Side-chain changes in a nanobody designed against an Aquimarina DUF2383 domain-containing protein

The target was a DUF2383 domain-containing protein from Aquimarina, or possibly one domain of it: MKINYQEIQELLKMTFKSEKMYYEAAEILQIVELKRFLNHQSVERNKYANELTESLVFNNIEPDMLFVKKGIQKLNRLDLKIVLENSKYIHVVRKCMSYDEDIIDKCALIARDKVIPVDILEVTTRLMTFLIFQGIDGSQIIEELKEKDNQKKKTKVIQFKNNLL

The starting nanobody, numbered sequentially rather than by an antibody scheme, was: QVQLVESGGGLVQAGGSLRLSCAASGSIFGINVGGWYRQAPGKERELVAAIRSSGSAKYADSVKGRFTISRDNAKNTVYLQMNSLKPEDTAVYYCNFPGLLGYRLGVDLYRYWGKGTPVTVSS

Modelled complex:
Amino acid sequence: MKINYQEIQELLKMTFKSEKMYYEAAEILQIVELKRFLNHQSVERNKYANELTESLVFNNIEPDMLFVKKGIQKLNRLDLKIVLENSKYIHVVRKCMSYDEDIIDKCALIARDKVIPVDILEVTTRLMTFLIFQGIDGSQIIEELKEKDNQKKKTKVIQFKNNLL
Amino acid sequence: QVQLVESGGGLVQAGGSLRLSCAASGSIFGINVGGWYRQAPGKERELVAAIRSSGSAKYADSVKGRFTISRDNAKNTVYLQMNSLKPEDTAVYYCNFPGLLGYRLGVDLYRYWGKGTPVTVSS
């Protein structure tokens, strides 16, 4: 049976695109804890993308780097102009994490392929697991940021009421 | 850019042996995989043997049991030991180890091919 090269090439492209998205997000955001989280995501995606590349080459599957390059150049989901003009860092993180869901779905699709080489399956499975757990961490960060915003609103309302008295 | 120079080819009788060498510059021995490829006249280039940084190796079915790939990280060198050579092994042999890739490092620097080293196996 033939290996489904197109789905694997798509996963490779998506992983490099996600590296770009997280790197660019980390460069423009000023919250230190968030910047650290985003940089970690970018570095890990680069690691997995190179592991995928290695596994493809080892199994005599030529990585389609032109396809990858074109996909990186078509990155419109993280519009830097919108991010720079919008002070809502929660929106930036959500856009990166939304693309993670697409990658998770691709990993699951590839993992159901019964003829995929074991070492490609192993990398794909580790990538999928990493993304699922990082989604939990990312959601926690978003909730903490929302809680800080809600506390600021409560403080402003209390301050306003006190000033009227 | 990584520079790769193949050597050790030549003319040999069927059943004979050759040892090919691939001298490398740059940082190709980290997490990269690569190997030996060959191209016979009128055919496409094909993978002959691949080796991981760990030393783990795979071979094309046509060369299993006859060829051995190895690496010497201290010398930045990869070898292909070719035993029990057949006329069908006649080709130009190339080594190639892609470098690290990434958004910032570039993905269009994936592979560059040299002139290779010719191997001719006479019957």

Every structure and outcome described here was estimated by computation, and none was measured.

The first step changed the binder's V to L at position 33 in CDR1 and L to R at position 105 in CDR3. V33 had rested against the target's helical E54, V57 and F58, while L105 had no steady partner. The design came out ahead in the prediction and became the current lead. L33 kept that packing and added a backbone hydrogen bond to target E54, whereas R105 only grazed target N46. Leucine may have filled the largely hydrophobic patch better, although neither change was tested alone.

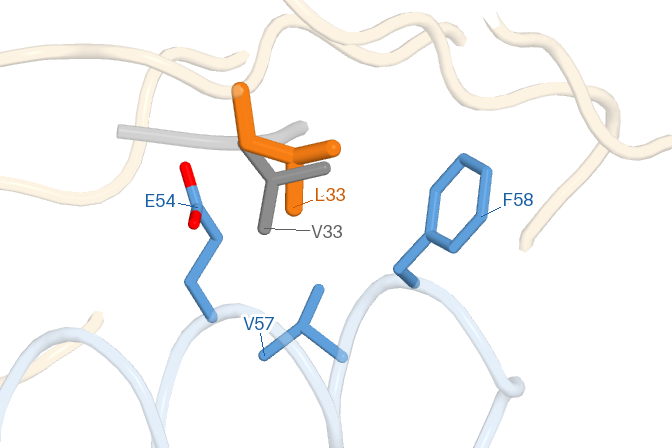
V to L at position 33 beside target E54, V57 and F58, with the old side chain gray, the new one orange and target residues blue. Each close-up shows one of several predicted models, with close polar atoms joined by dashes; the text follows the consensus of the predictions, so the two can differ.

The second step changed K to Y at position 58 in CDR2 and L to D at position 109 in CDR3. K58 had touched target F58 and hydrogen-bonded to N59, and L109 had lain against target T53 and P63. This pair came out behind the current lead in the prediction. Y58 still met target F58 but bonded to N60 instead, and D109 made no lasting contact. Trading hydrophobic packing for a carboxylate may have been costly.

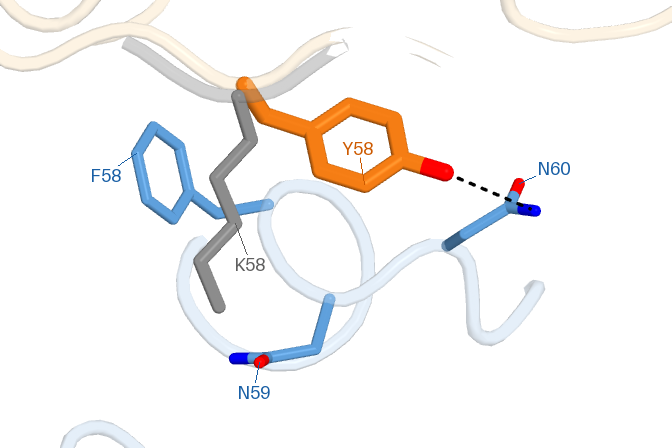
K to Y at position 58, with target F58, N59 and N60.

Next came N to R at position 32 in CDR1 and R to L at position 52 in CDR2. N32 had hydrogen-bonded to target E54, while R52 had bonded to target S55, leaned on F58 and formed a salt bridge with D119. In the prediction, the variant came out behind. R32 gained a salt bridge with target E51, but L52 retained only target F58. The new charge pair probably did not repay the polar contacts that leucine could not make.

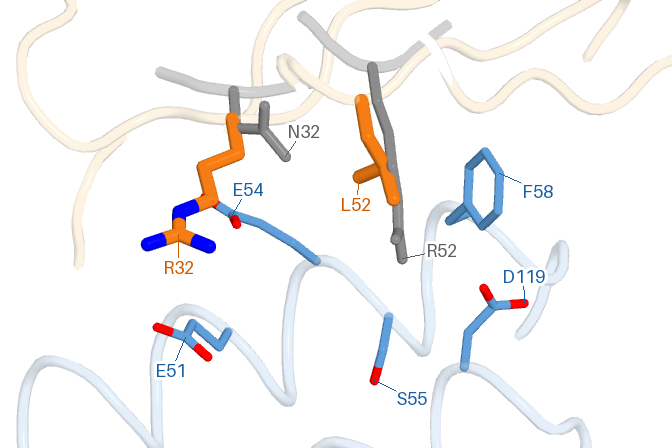
R to L at position 52 and N to R at position 32, with target E51, E54, S55, F58 and D119.

The fourth step changed L to Y at position 101 and R to K at position 104, both in CDR3. L101 had sat against target F16 and M65, with backbone hydrogen bonds to N46 and N50, and R104 had touched target Y23. The result came out far behind in the prediction. Y101 kept those partners and added target T53, but K104 lost Y23, and binder Y103 lost its backbone bond to target E19. The bulkier ring may have displaced the loop, or the shorter lysine may have supported it less well.

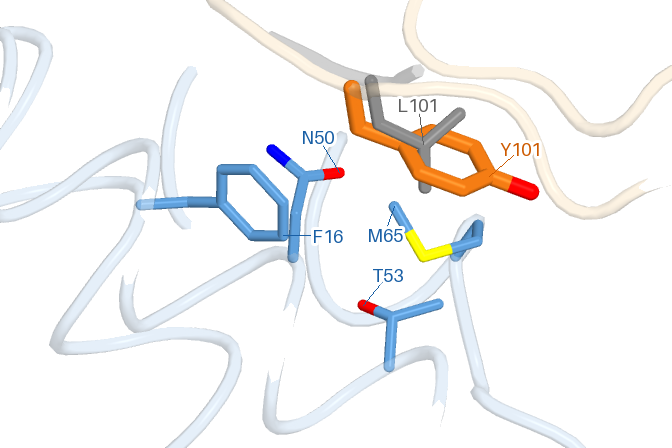
L to Y at position 101, with target F16, N50, T53 and M65.

The fifth step combined S to G at position 56 in CDR2 with Y to A at position 110 in CDR3. S56 had only brushed target F58, whereas Y110 had packed against and hydrogen-bonded to target E62. The prediction put this design far behind. G56 remained marginal and A110 had no steady contact, suggesting that removing the aromatic side chain was the greater loss.

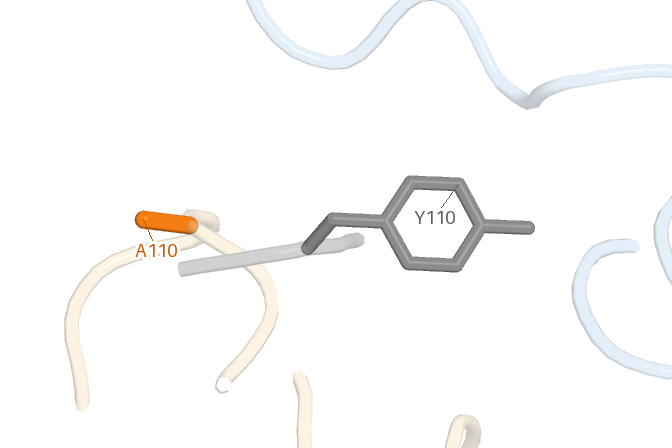
Y to A at position 110, with the old binder laid onto the new pose.

The sixth step changed K to R at position 58 and L to Y at position 109. The lysine had contacted target F58 and N59, and the leucine target T53 and P63. Together the changes came out behind in the prediction. R58 preserved the lysine's contacts, but Y109 moved to target M65, while binder V107 and Y110 stopped packing against target K69 and E62, respectively. The larger ring may have disturbed its neighbours.

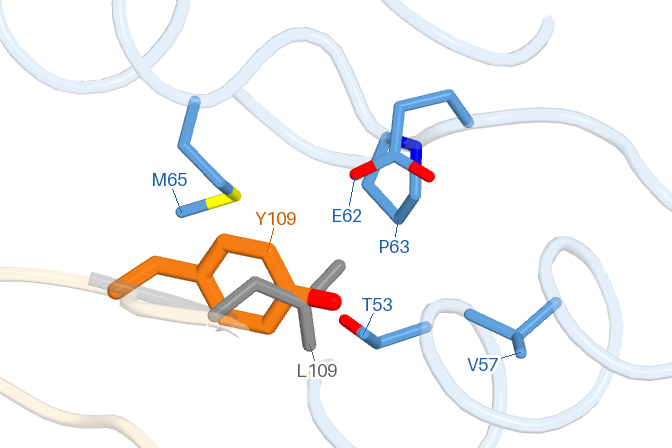
L to Y at position 109, with target T53, V57, E62, P63 and M65.

The seventh step changed A to T at position 57 in CDR2 and L to I at position 101. A57 had scarcely reached target F58, and L101 had packed against target F16 and M65. This variant came out ahead in the prediction, and both changes joined those of the first step in the current lead. The new residues kept the same partners, so their own contacts did not explain the gain. Nearby, binder Y103 gained packing against target E19 and K74, and binder V107 against target M65, although some other contacts lapsed. Isoleucine, which branches close to the backbone, may have settled the loop differently.

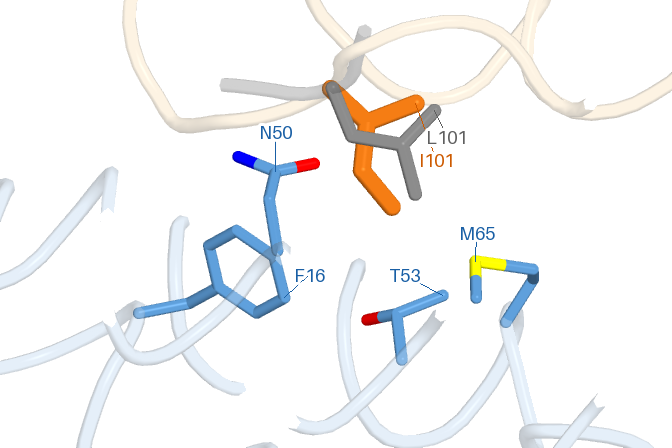
L to I at position 101, with target F16, N50, T53 and M65.

The eighth step changed P to L at position 98 and Y to F at position 103, both in CDR3. P98 had grazed target V57. Y103 had nestled among target E19, K20, Y23, E24, I72 and K74, with a hydrogen bond to E24 and a backbone bond to E19. The design came out far behind the current lead in the prediction. L98 packed against target V57, but the pose shifted, and F103 kept only its packing with target E19, K20 and Y23. Losing either the tyrosine hydroxyl or proline's rigidity could have loosened the loop.

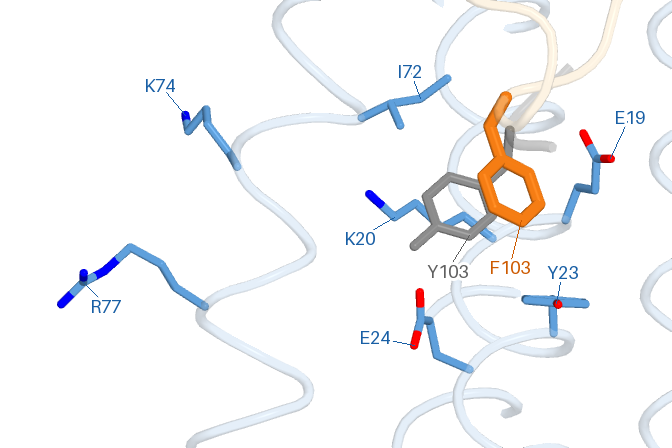
Y to F at position 103, with target E19, K20, Y23, E24, I72, K74 and R77.

The ninth step changed V to L at position 107 and Y to G at position 110, again in CDR3. V107 had touched target M65 and K69, and Y110 by now lay against target T53, P63 and M65. In the prediction this pair came out behind. L107 additionally reached target F16, V68 and I72, but G110 had no stable partner. The wider packing apparently did not offset the missing ring or glycine's flexibility.

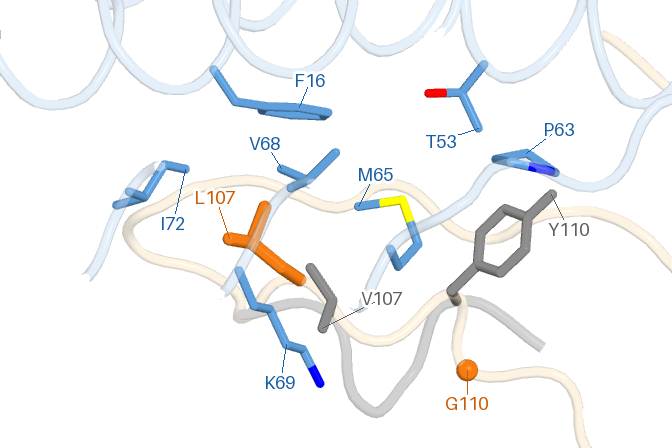
V to L at position 107 and Y to G at position 110, with target F16, T53, P63, M65, V68, K69 and I72.

Within the same loop, the tenth step changed L to A at position 100 and G to S at position 102. L100 had rested on target N50, and G102 had lightly touched target F16, E19, N46 and I72. The prediction placed the variant behind. A100 hardly reached N50. S102 hydrogen-bonded to target E19, while binder Y103 left E19 and K20 for target F16, V68 and K69. The serine may have competed with its neighbour for the glutamate.

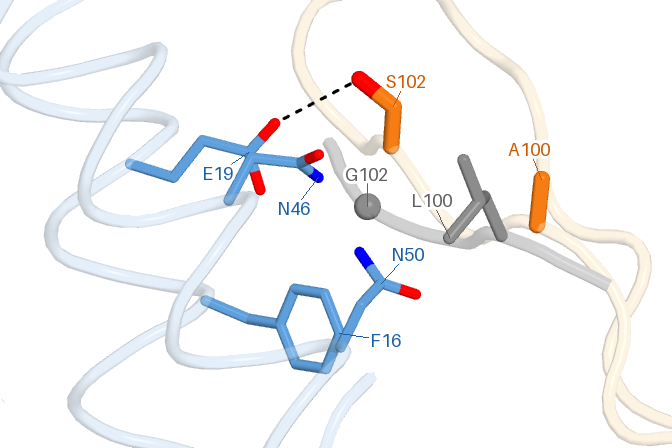
G to S at position 102 and L to A at position 100, with target F16, E19, N46 and N50.

The eleventh step paired R to K at position 52 with G to S at position 102. R52 had engaged target F58 and D119, while the glycine had made only glancing contacts. This combination came out far behind in the prediction. K52 kept both the packing and the salt bridge. S102 again bonded to target E19, and binder Y103 lost its packing against target E19, K20 and Y23, making the displaced tyrosine a plausible cause.

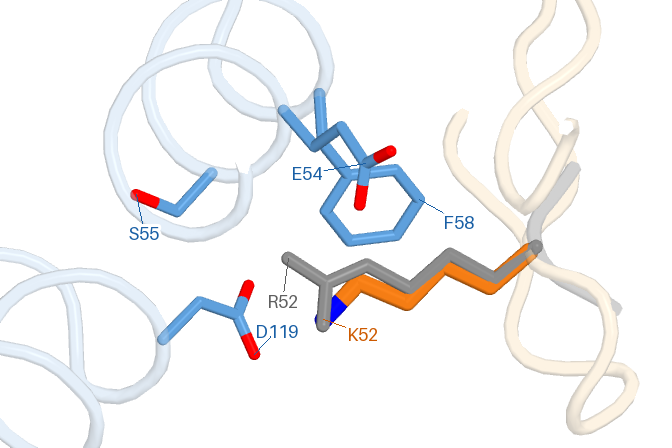
R to K at position 52, with target E54, S55, F58 and D119.

The twelfth step combined L to A at position 100 with Y to F at position 103. The leucine had met target N50, and the tyrosine's contacts had included its bond to target E24. The design came out far behind in the prediction. A100 only skimmed N50, while F103 still packed against target E19, K20, Y23 and I72 but lost E24, K74 and the backbone bond to E19. Since binder P98 was intact this time, the result strengthened the case for the hydroxyl without isolating it.

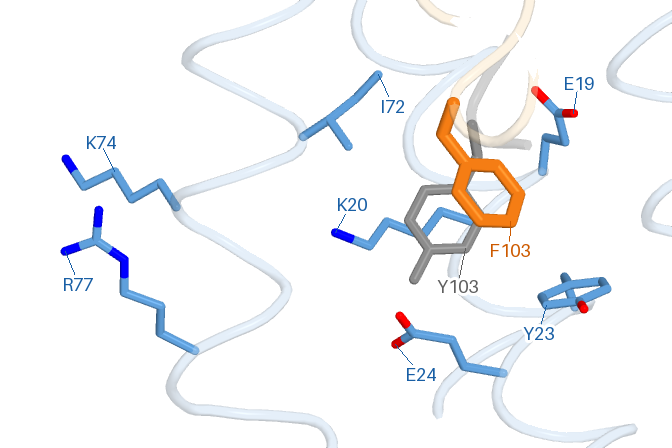
Y to F at position 103, shown among target E19, K20, Y23, E24, I72, K74 and R77.

The thirteenth step changed N to R at position 32 and G to S at position 102. In the current lead, N32 only brushed target E54, and G102 lay loosely near target E19. The variant came out behind in the prediction. R32 formed a salt bridge with E54 and S102 bonded to E19, but binder Y103 again left target E19 and K20. This happened in every design containing S102, suggesting that the loop needed glycine's small size or backbone freedom.

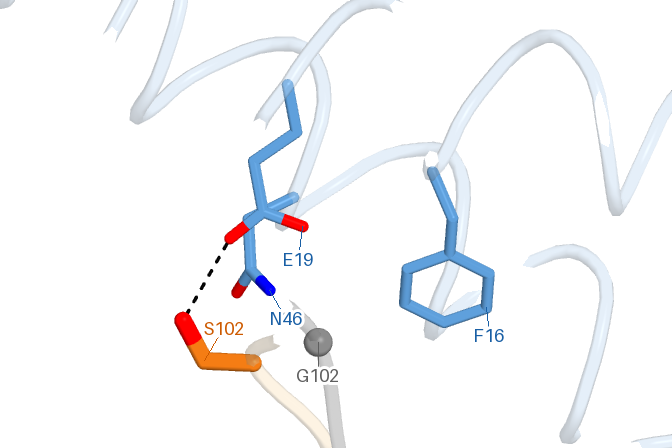
G to S at position 102, with target F16, E19 and N46.

The fourteenth step changed P to L at position 98 and V to E at position 107. The proline had just reached target V57, and the valine had packed against target M65 and K69. The prediction left this design far behind. L98 met target T53, E54 and V57, but E107 found no steady partner, and binder Y103 lost target E19 and K20. A charged group probably suited this packing site poorly, although replacing proline may also have reshaped the loop.

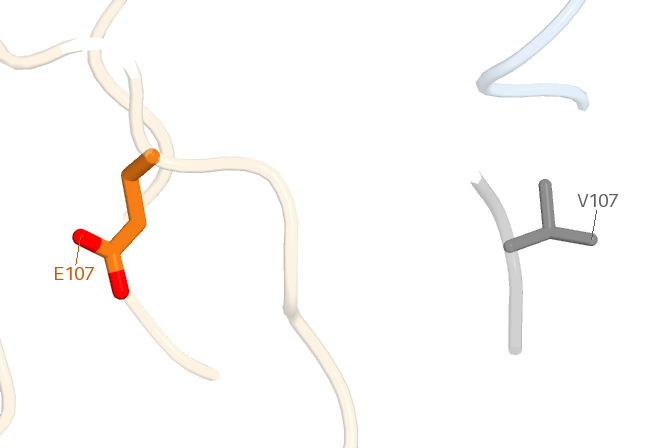
V to E at position 107, with the old binder laid onto the new pose.

The fifteenth step changed L to F at position 33 and I to V at position 101. L33 had covered target E54, V57 and F58, and I101 had spanned target F16 and M65. The pair came out far behind in the prediction. F33 kept the same partners. V101 retained F16 and its backbone bonds but lost M65, and binder Y103 lost packing against target E19, E24 and K74. Valine may have been too short to brace the loop, though a cost from the larger F33 could not be excluded.

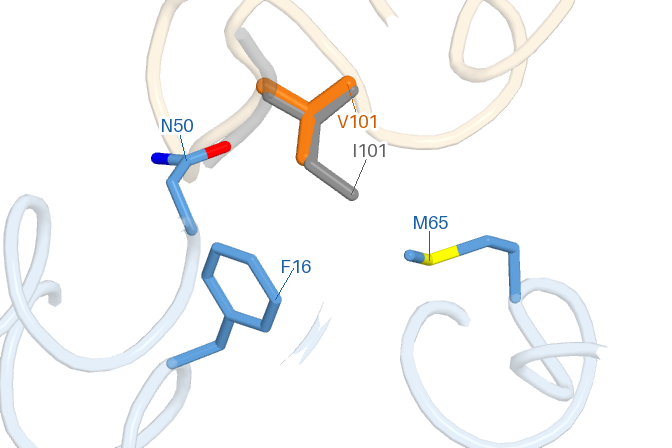
I to V at position 101, with target F16, N50 and M65.

The best design was therefore that of the seventh step, carrying L33, T57, I101 and R105. It came out far ahead of the starting nanobody in the prediction, with moderate confidence in its modelled interface. Its sequence was: QVQLVESGGGLVQAGGSLRLSCAASGSIFGINLGGWYRQAPGKERELVAAIRSSGSTKYADSVKGRFTISRDNAKNTVYLQMNSLKPEDTAVYYCNFPGLIGYRRGVDLYRYWGKGTPVTVSS

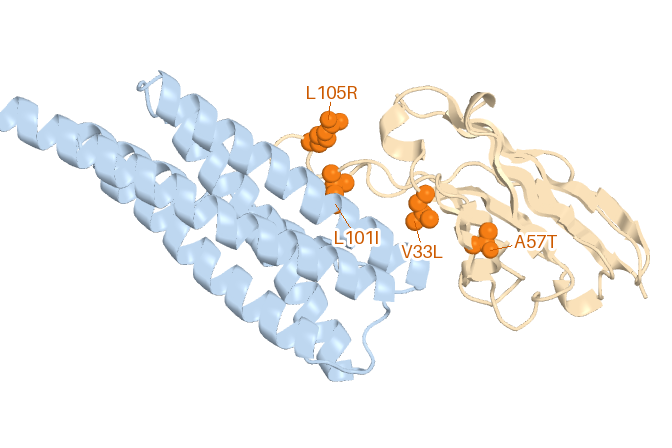
The whole final complex, with the target pale blue, the binder pale orange and side chains that differ from the start as orange spheres.

Because changes always came in pairs, preferences at single positions remained inferences. The predictions favored a CDR3 seated against the target's helices, with tyrosine at binder position 103 packing against target E19, K20 and Y23 and hydrogen-bonding to E24. Around it, they favored glycine at 102, proline at 98, and isoleucine or leucine at 101 to span target F16 and M65. Aliphatic side chains at binder positions 100, 107 and 109 and tyrosine at 110 were also preferred, while binder R104 lay against target Y23, and binder D108 and R111 paired with target K69 and E62. Around target F58, the favored binder offered leucine at 33, arginine at 52 reaching target D119, and lysine at 58 bonding to target N59. The predictions disfavored designs that removed the hydroxyl at 103 or the ring at 110, put serine at 102, used tyrosine or valine at 101, or placed acidic residues at 107 or 109. An added contact seldom appeared to compensate for disturbing these anchors.